# Mutating a minibinder against nicotinamidase

The target was nicotinamidase.

Target sequence: MKVASLHVDPQQGFSELCPTELPVEGALSIVDGLLEMSKRSDYVCVSKDAHPARPVWQNQDLSLCGQLISQSGRAAAEGQKGKECNADRYWPLHCVVGTSGGSLLPGLPSLTSYDFVVWKGIEPDLHPYGACYHDLQGRLSTGLIEWLKSKNIDLVLVGGLATDYCVLQTVLQLQRAGLQVVLCKFACKGIAPETTRDALKQMAAAGCEIVDSSSELDEQIQWRRQ

Starting binder sequence: SVENFSPEEKEELLREIVERYRDVVVDKIEEFEKIAVGAGSSVSFPHDGYAFIVSLEEGDRVKIFTISEENWLISVIVKLPRRNR

Folding the sequences together gives this model.
Amino acid sequence: MKVASLHVDPQQGFSELCPTELPVEGALSIVDGLLEMSKRSDYVCVSKDAHPARPVWQNQDLSLCGQLISQSGRAAAEGQKGKECNADRYWPLHCVVGTSGGSLLPGLPSLTSYDFVVWKGIEPDLHPYGACYHDLQGRLSTGLIEWLKSKNIDLVLVGGLATDYCVLQTVLQLQRAGLQVVLCKFACKGIAPETTRDALKQMAAAGCEIVDSSSELDEQIQWRRQ
Amino acid sequence: SVENFSPEEKEELLREIVERYRDVVVDKIEEFEKIAVGAGSSVSFPHDGYAFIVSLEEGDRVKIFTISEENWLISVIVKLPRRNR
């Protein structure tokens, strides 16, 4: 049995180190859990938001944070050719390429230590959540699923930021691709309590096992090896 | 600093970086294509202190972004024909 860890968007722009970006409460506390996942894995992968400076979805008005983009904004992004809109919600500007917000959380290894790295969200009109596709419709692969399959991965351990958005969509994308997933909740933090609770329910309903400690993780790995 | 470069200066710097690492970029693209990744996908990899993000498009169009771990460099979109084109 081959096991891979996927560290989803463990970046400073999602932490208290970057309070003007998109800080997630407790984000810095996930690092030890991510390292525990890595110890149990044959391969370790990471995804990163890598956004431009002036994306169509940015909005620093916190009352709009996470709200659907207005109809006029969607129409402008689609243009006359009916191009599908690939940014659905307003977010504060975060994880901009060339800024500290894009860097990994302190305590994680350098990018050269990871076996596969995803940079997502570089196009100004795209705001993907999941690590497996550059677009919301799942048409532009990042190569992560293909790479995992090429390594004969039987189980993917998932942790990172945020439980309710990028982690959720990544888990669902991996499950739809036929990969088995264990969510390491002890290595995850969410933006808001209600959306986090709903995301955990969705992942469980999709067949993802959710563990809340390294001991529970070890039990799941041992059970699957039988 | 590089953040104050004009679009032309940033593109020129990226072209210089791509020419230095051309063979690595092409080899990584060819490696990725062997596992059945086609047009509409990207190849992302760290190399020599840079992060390369290379979008696989139809024809010779390639999106290349170059990001250092500690000090950011430019990101531009350029055409880079594959080795056999």

All structures and binding effects described here were predicted by computation, not measured.

## The first strand and the surface around target W119

Round 1 made S44N in the binder's first strand, where the serine rested against target W119. The change seemed to hurt predicted binding, and the starting design remained the parent sequence. The variant could not be placed reliably on the target, so its contacts offered no explanation. The longer amide side chain may have fitted poorly where a serine had sat.

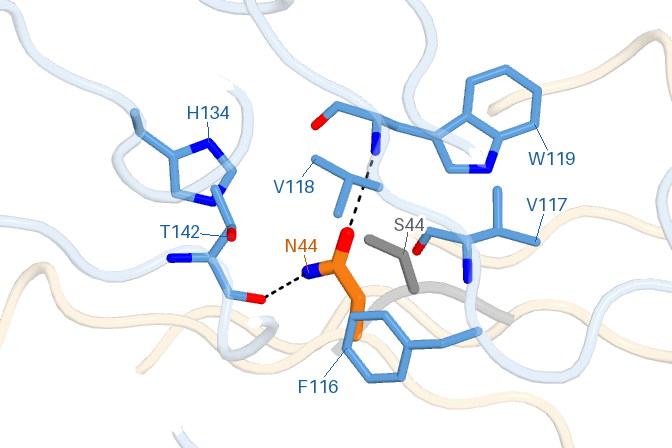
Binder mutation S44N, with the old side chain in gray, the new one in orange and target residues including V117, W119 and H134 in blue. In every panel, a dashed line is a polar contact in that particular model; only those that persist from model to model count as bonds in the text.

Round 2 made P46F farther along that strand, replacing a proline that touched target L111, T112 and V117. The mutation was evaluated for its effect on binding, and the prediction was favorable, so it entered the parent sequence. The phenylalanine kept those neighbors and also reached target W119, while binder N71 came against target G98. A broad, nonpolar ring probably covered this largely hydrophobic patch better than proline had.

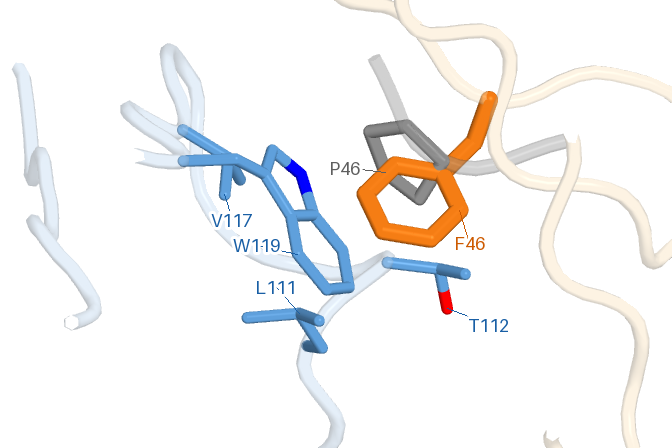
Binder mutation P46F beside target L111, T112, V117 and W119.

Round 3 made F46T, exchanging the ring that spanned this patch for a small polar side chain. The variant was predicted to bind less tightly than the parent sequence, and F46 stayed. The threonine touched only target V117, and was presumably too short to cover the surrounding surface.

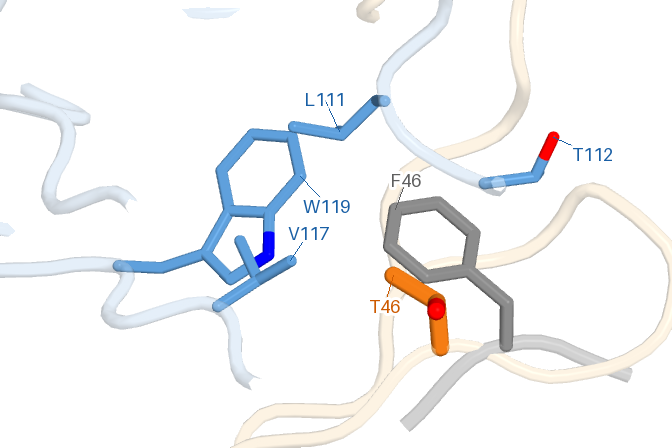
Binder mutation F46T with target L111, T112, V117 and W119.

## The helix, its loop and the fourth strand

Round 4 made I35H in the binder's helix, where the isoleucine lay against E146, W147 and S150 of a target helix. The change seemed to do little to predicted binding and was not kept. The histidine retained only target S150. Elsewhere, binder F32 gained contact with target G143 and E146, and binder S42 stopped packing against target H134. These gains and losses may have roughly canceled.

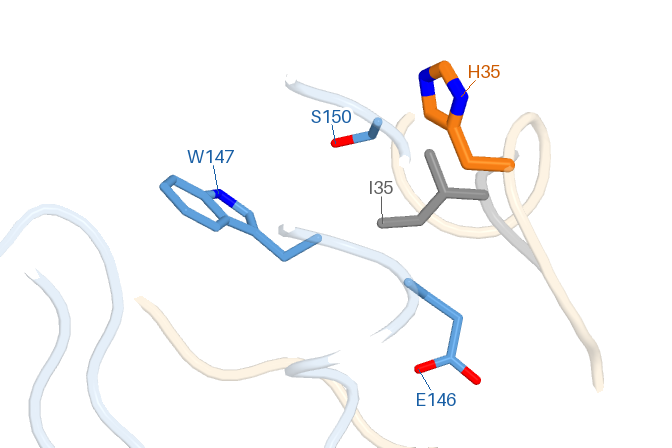
Binder mutation I35H near target E146, W147 and S150.

Round 5 made A36L in the following loop, at an alanine that only grazed target E146. The computed effect on binding was unfavorable, so the alanine stayed. The leucine did settle against E146, and binder I53 reached target I122, but binder V37, A51 and N71 lost their contacts with target E146, W119 and G98, respectively. The added bulk probably won a local contact at the price of shifting the wider interface.

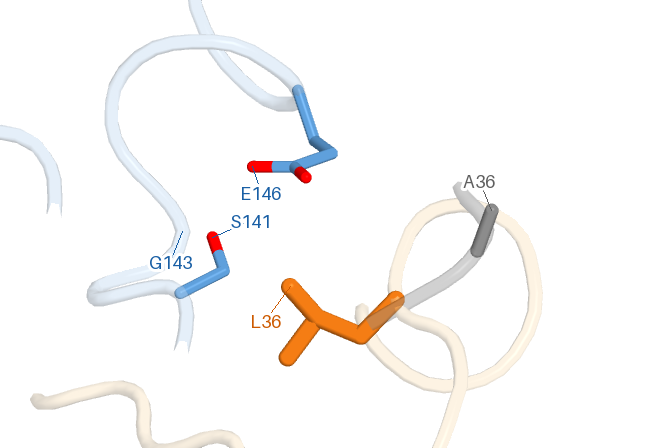
Binder mutation A36L with target S141, G143 and E146.

Round 6 made N71E in the fourth strand, where the asparagine touched target G98. The modelled complex held together about as tightly as that of the parent sequence, which was left unchanged. The glutamate touched the same glycine and gained no salt bridge, suggesting that its charge had little to act on there.

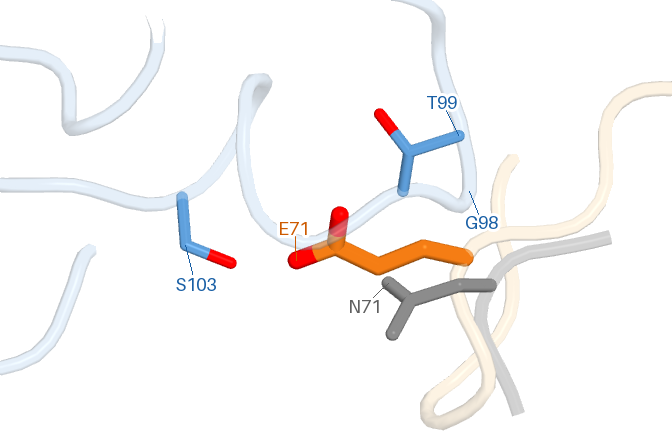
Binder mutation N71E near target G98, T99 and S103.

Round 7 combined V37H in the loop with I53Y in the second strand. The valine had leaned on target E146, and the isoleucine on target W119. Together the changes seemed to hurt predicted binding badly, and both were dropped. No dependable arrangement of the complex emerged. Each mutation put a larger, more polar ring into an existing contact, but their effects could not be separated here.

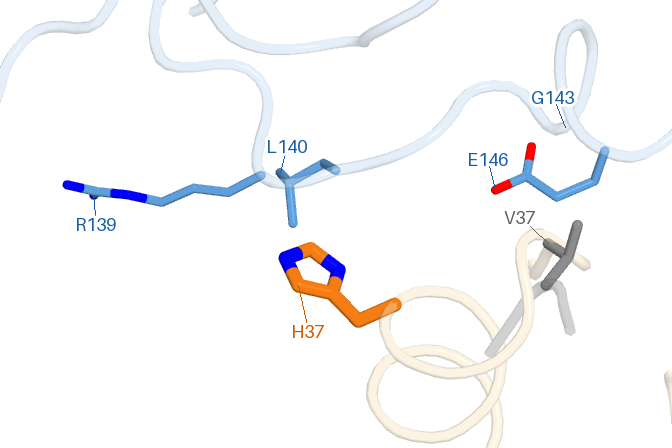
Binder mutation V37H, with the variant laid onto the earlier design's pose, near target R139, L140, G143 and E146.

## The first and second strands

Round 8 made F46Y, adding a hydroxyl to the ring that covered target L111, T112, V117 and W119. When its effect on binding was computed, the call was strongly unfavorable, and F46 was retained. The variant's position on the target was uncertain, so any reason was conjecture. The hydroxyl may have lacked room, or faced burial without a hydrogen-bond partner.

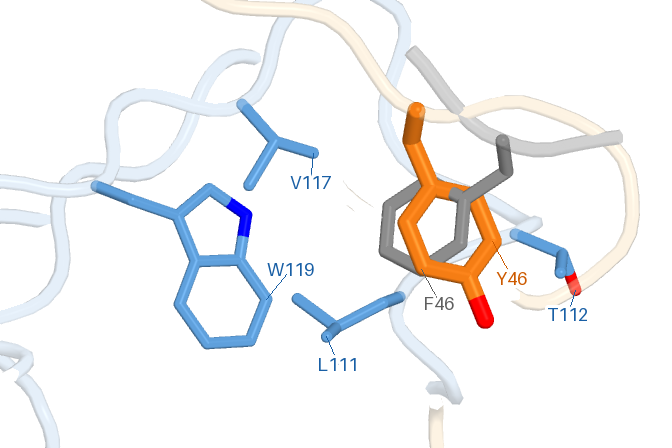
Binder mutation F46Y beside target L111, T112, V117 and W119.

Round 9 made G40I in the first strand, where the glycine just brushed target L140. The variant was expected to bind far less tightly than the parent sequence and was set aside. It gave no trustworthy model of the complex. Glycine allows close approaches and backbone angles that a branched residue resists, and either could have mattered.

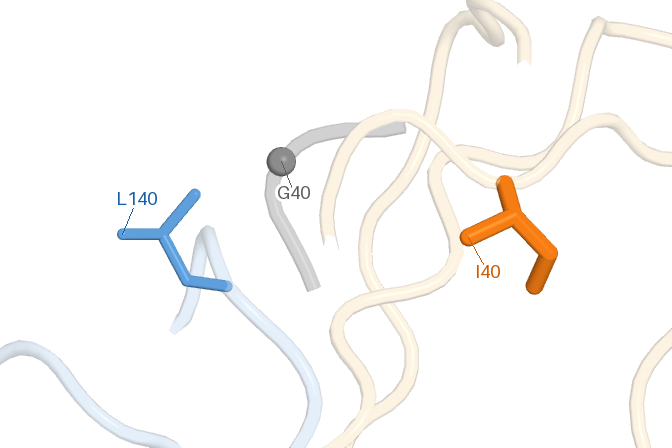
Binder mutation G40I, laid onto the earlier design's pose, next to target L140.

Round 10 made S55F in the second strand, at a serine with no consistent target contact. The change seemed to help predicted binding greatly, and F55 joined the parent sequence. The new ring lay against target I122 and H134. It likely bridged a gap that serine could not, offering a nonpolar face suited to both the isoleucine and the histidine ring.

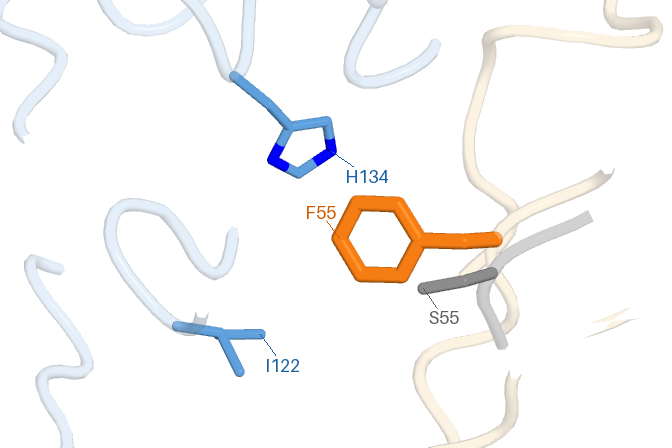
Binder mutation S55F with target I122 and H134.

## The loop and the third and fourth strands

Round 11 paired A36G with N71G. The alanine had skimmed target E146, while the asparagine had rested on target G98. The pair was evaluated for binding, the prediction was favorable, and both glycines were carried forward. Binder G36 still only skimmed target E146, and binder G71 made glancing contact with target V97 and G98, so the contacts did not explain the gain. Less bulk or a freer backbone may have eased the fit, but neither mutation could be credited alone.

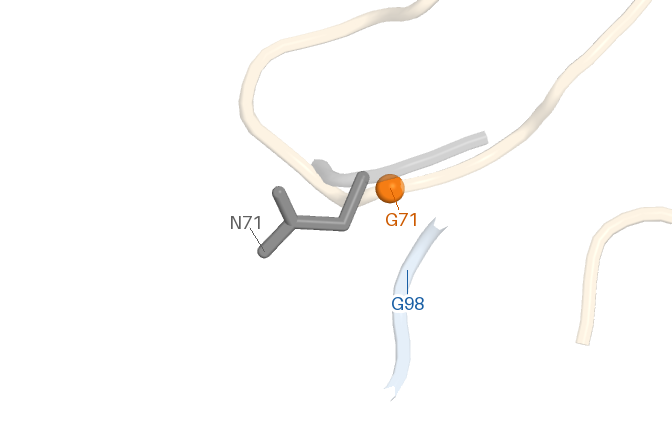
Binder mutation N71G next to target G98.

Round 12 combined V37Y with L73G. The loop valine had touched target E146, and the leucine, in the fourth strand, had covered target V97 and I122. This variant was predicted to bind much less tightly than the parent sequence, and neither mutation was kept. The tyrosine met target G143 and E146 and hydrogen-bonded to the G143 backbone. The glycine made no lasting contact, and binder K63 no longer packed against target E123. Losing the leucine's hydrophobic surface was a plausible cause, though the tyrosine may also have contributed despite its hydrogen bond.

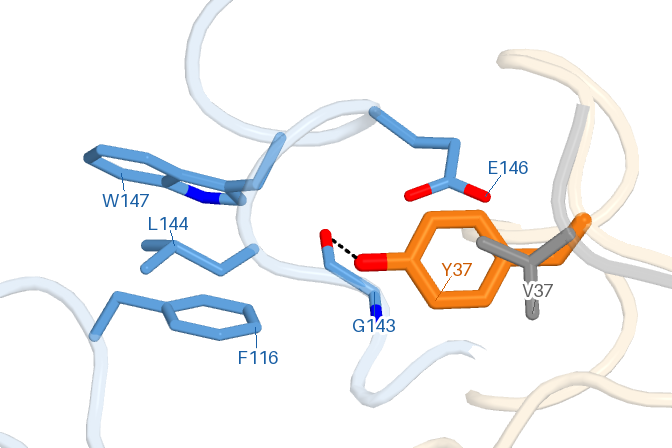
Binder mutation V37Y among target F116, G143, L144, E146 and W147.

Round 13 made I67G in the third strand, removing a side chain that sat against target V97 and W119. The change seemed to weaken modelled binding, so I67 stayed. The glycine had no steady partner. Binder G40 and S44 also lost the hydrogen bonds they had by then formed to the backbones of target S141 and V117, and binder K63 lost its packing against target E123. The isoleucine probably helped seat the whole sheet as well as burying nonpolar surface.

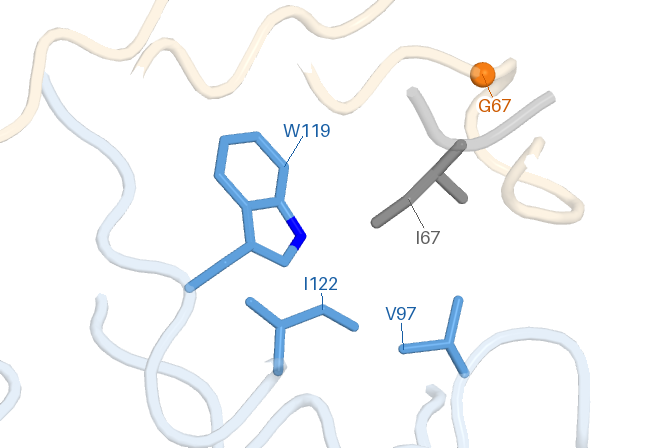
Binder mutation I67G with target V97, W119 and I122.

## The first strand and the loop before it

Round 14 made G40H, at the glycine whose backbone now hydrogen-bonded to that of target S141. The computed verdict on binding was strongly unfavorable, and the glycine was kept. As with isoleucine, the binder could not be positioned with any certainty. Similar results from such different side chains suggested that the site needed glycine's small size or flexibility.

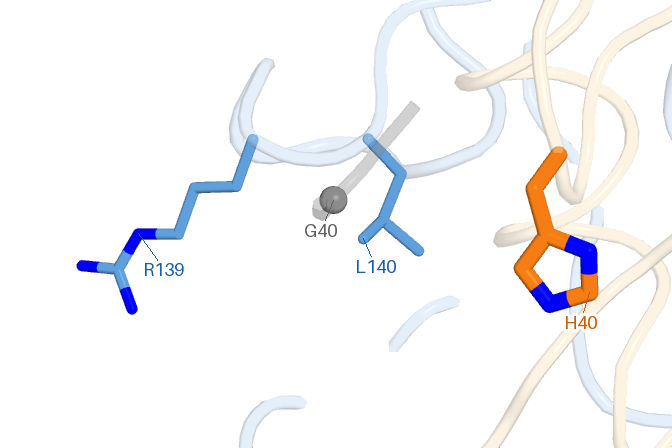
Binder mutation G40H, laid onto the earlier design's pose, near target R139 and L140.

Round 15 made F46P, returning the starting proline to the site facing target L111, T112, V117 and W119. The modelled complex bound less tightly than that of the parent sequence, so F46 remained. The proline touched only target W119. Binder S44 traded its hydrogen bond to target V117 for packing against W119, and binder S42 gained a hydrogen bond to the target S141 backbone. Binder K63 and I67 lost their packing against target E123 and W119, respectively. The rearrangement apparently could not replace the ring's coverage.

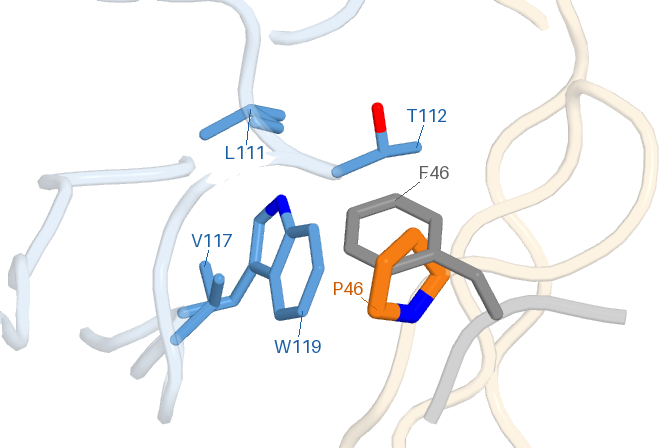
Binder mutation F46P beside target L111, T112, V117 and W119.

Round 16 made V37H alone, at the valine resting on target E146. The change seemed to hurt predicted binding and was not adopted. The histidine touched target G143 as well as E146, so lost contacts were not the explanation. A compact side chain may simply have suited this loop better than a ring. The penalty was milder than in round 7, hinting that I53Y had added to that loss, although the parent sequences differed.

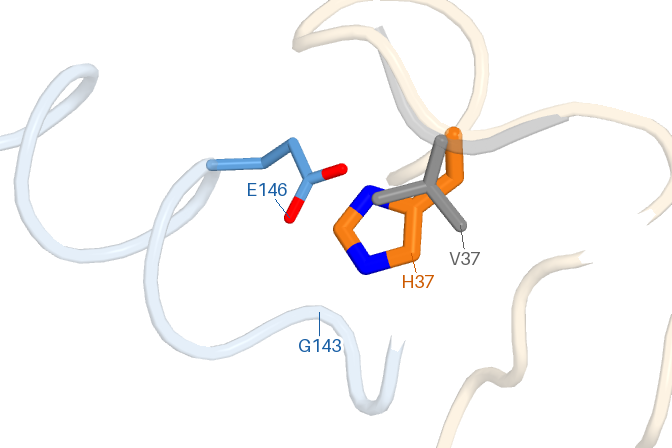
Binder mutation V37H with target G143 and E146.

## The whole interface

The best design was the one from round 11. It carried A36G, P46F, S55F and N71G, and was predicted to bind far better than the start, with a confidently modelled interface.

Final binder sequence: SVENFSPEEKEELLREIVERYRDVVVDKIEEFEKIGVGAGSSVSFFHDGYAFIVFLEEGDRVKIFTISEEGWLISVIVKLPRRNR

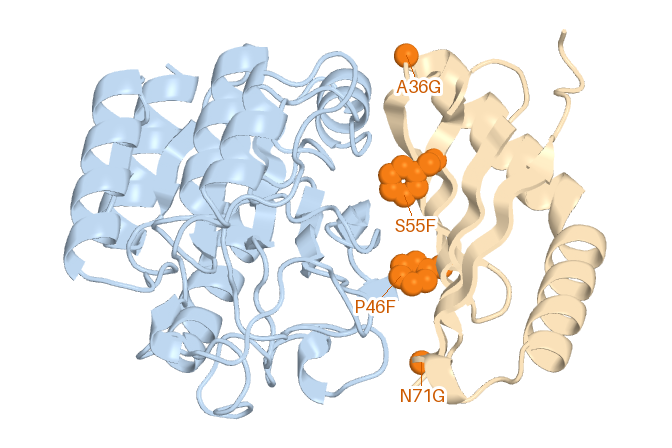
The final complex, with the target in pale blue, the binder in pale orange and the side chains that differ from the start as orange spheres.

The predictions favored a binder that presented a hydrophobic sheet to this target. Phenylalanine suited position 46, over target L111, T112, V117 and W119, and position 55, against target I122 and H134. Binder I67 supplied aliphatic bulk against target V97 and W119. Binder A51, I53, F65 and L73 completed that surface, and F32 met target F116, though none of these was mutated alone.

Around this core, the predictions favored small residues: glycine at binder position 40 for backbone pairing with target S141, serine at 44 for a hydrogen bond to the target V117 backbone, and valine at 37 against target E146. Glycines at binder positions 36 and 71 were favored as a pair, while position 35 tolerated histidine. The final model also retained hydrogen bonds from binder S42 to target H134 and S141, and a salt bridge from binder K63 to target E123, none of them directly tested.

The changes to avoid, according to the predictions, were added bulk at binder positions 36, 37, 40 and 44, a smaller residue or a tyrosine at 46, and removal of the hydrophobic side chain at 67 or, less certainly, at 73.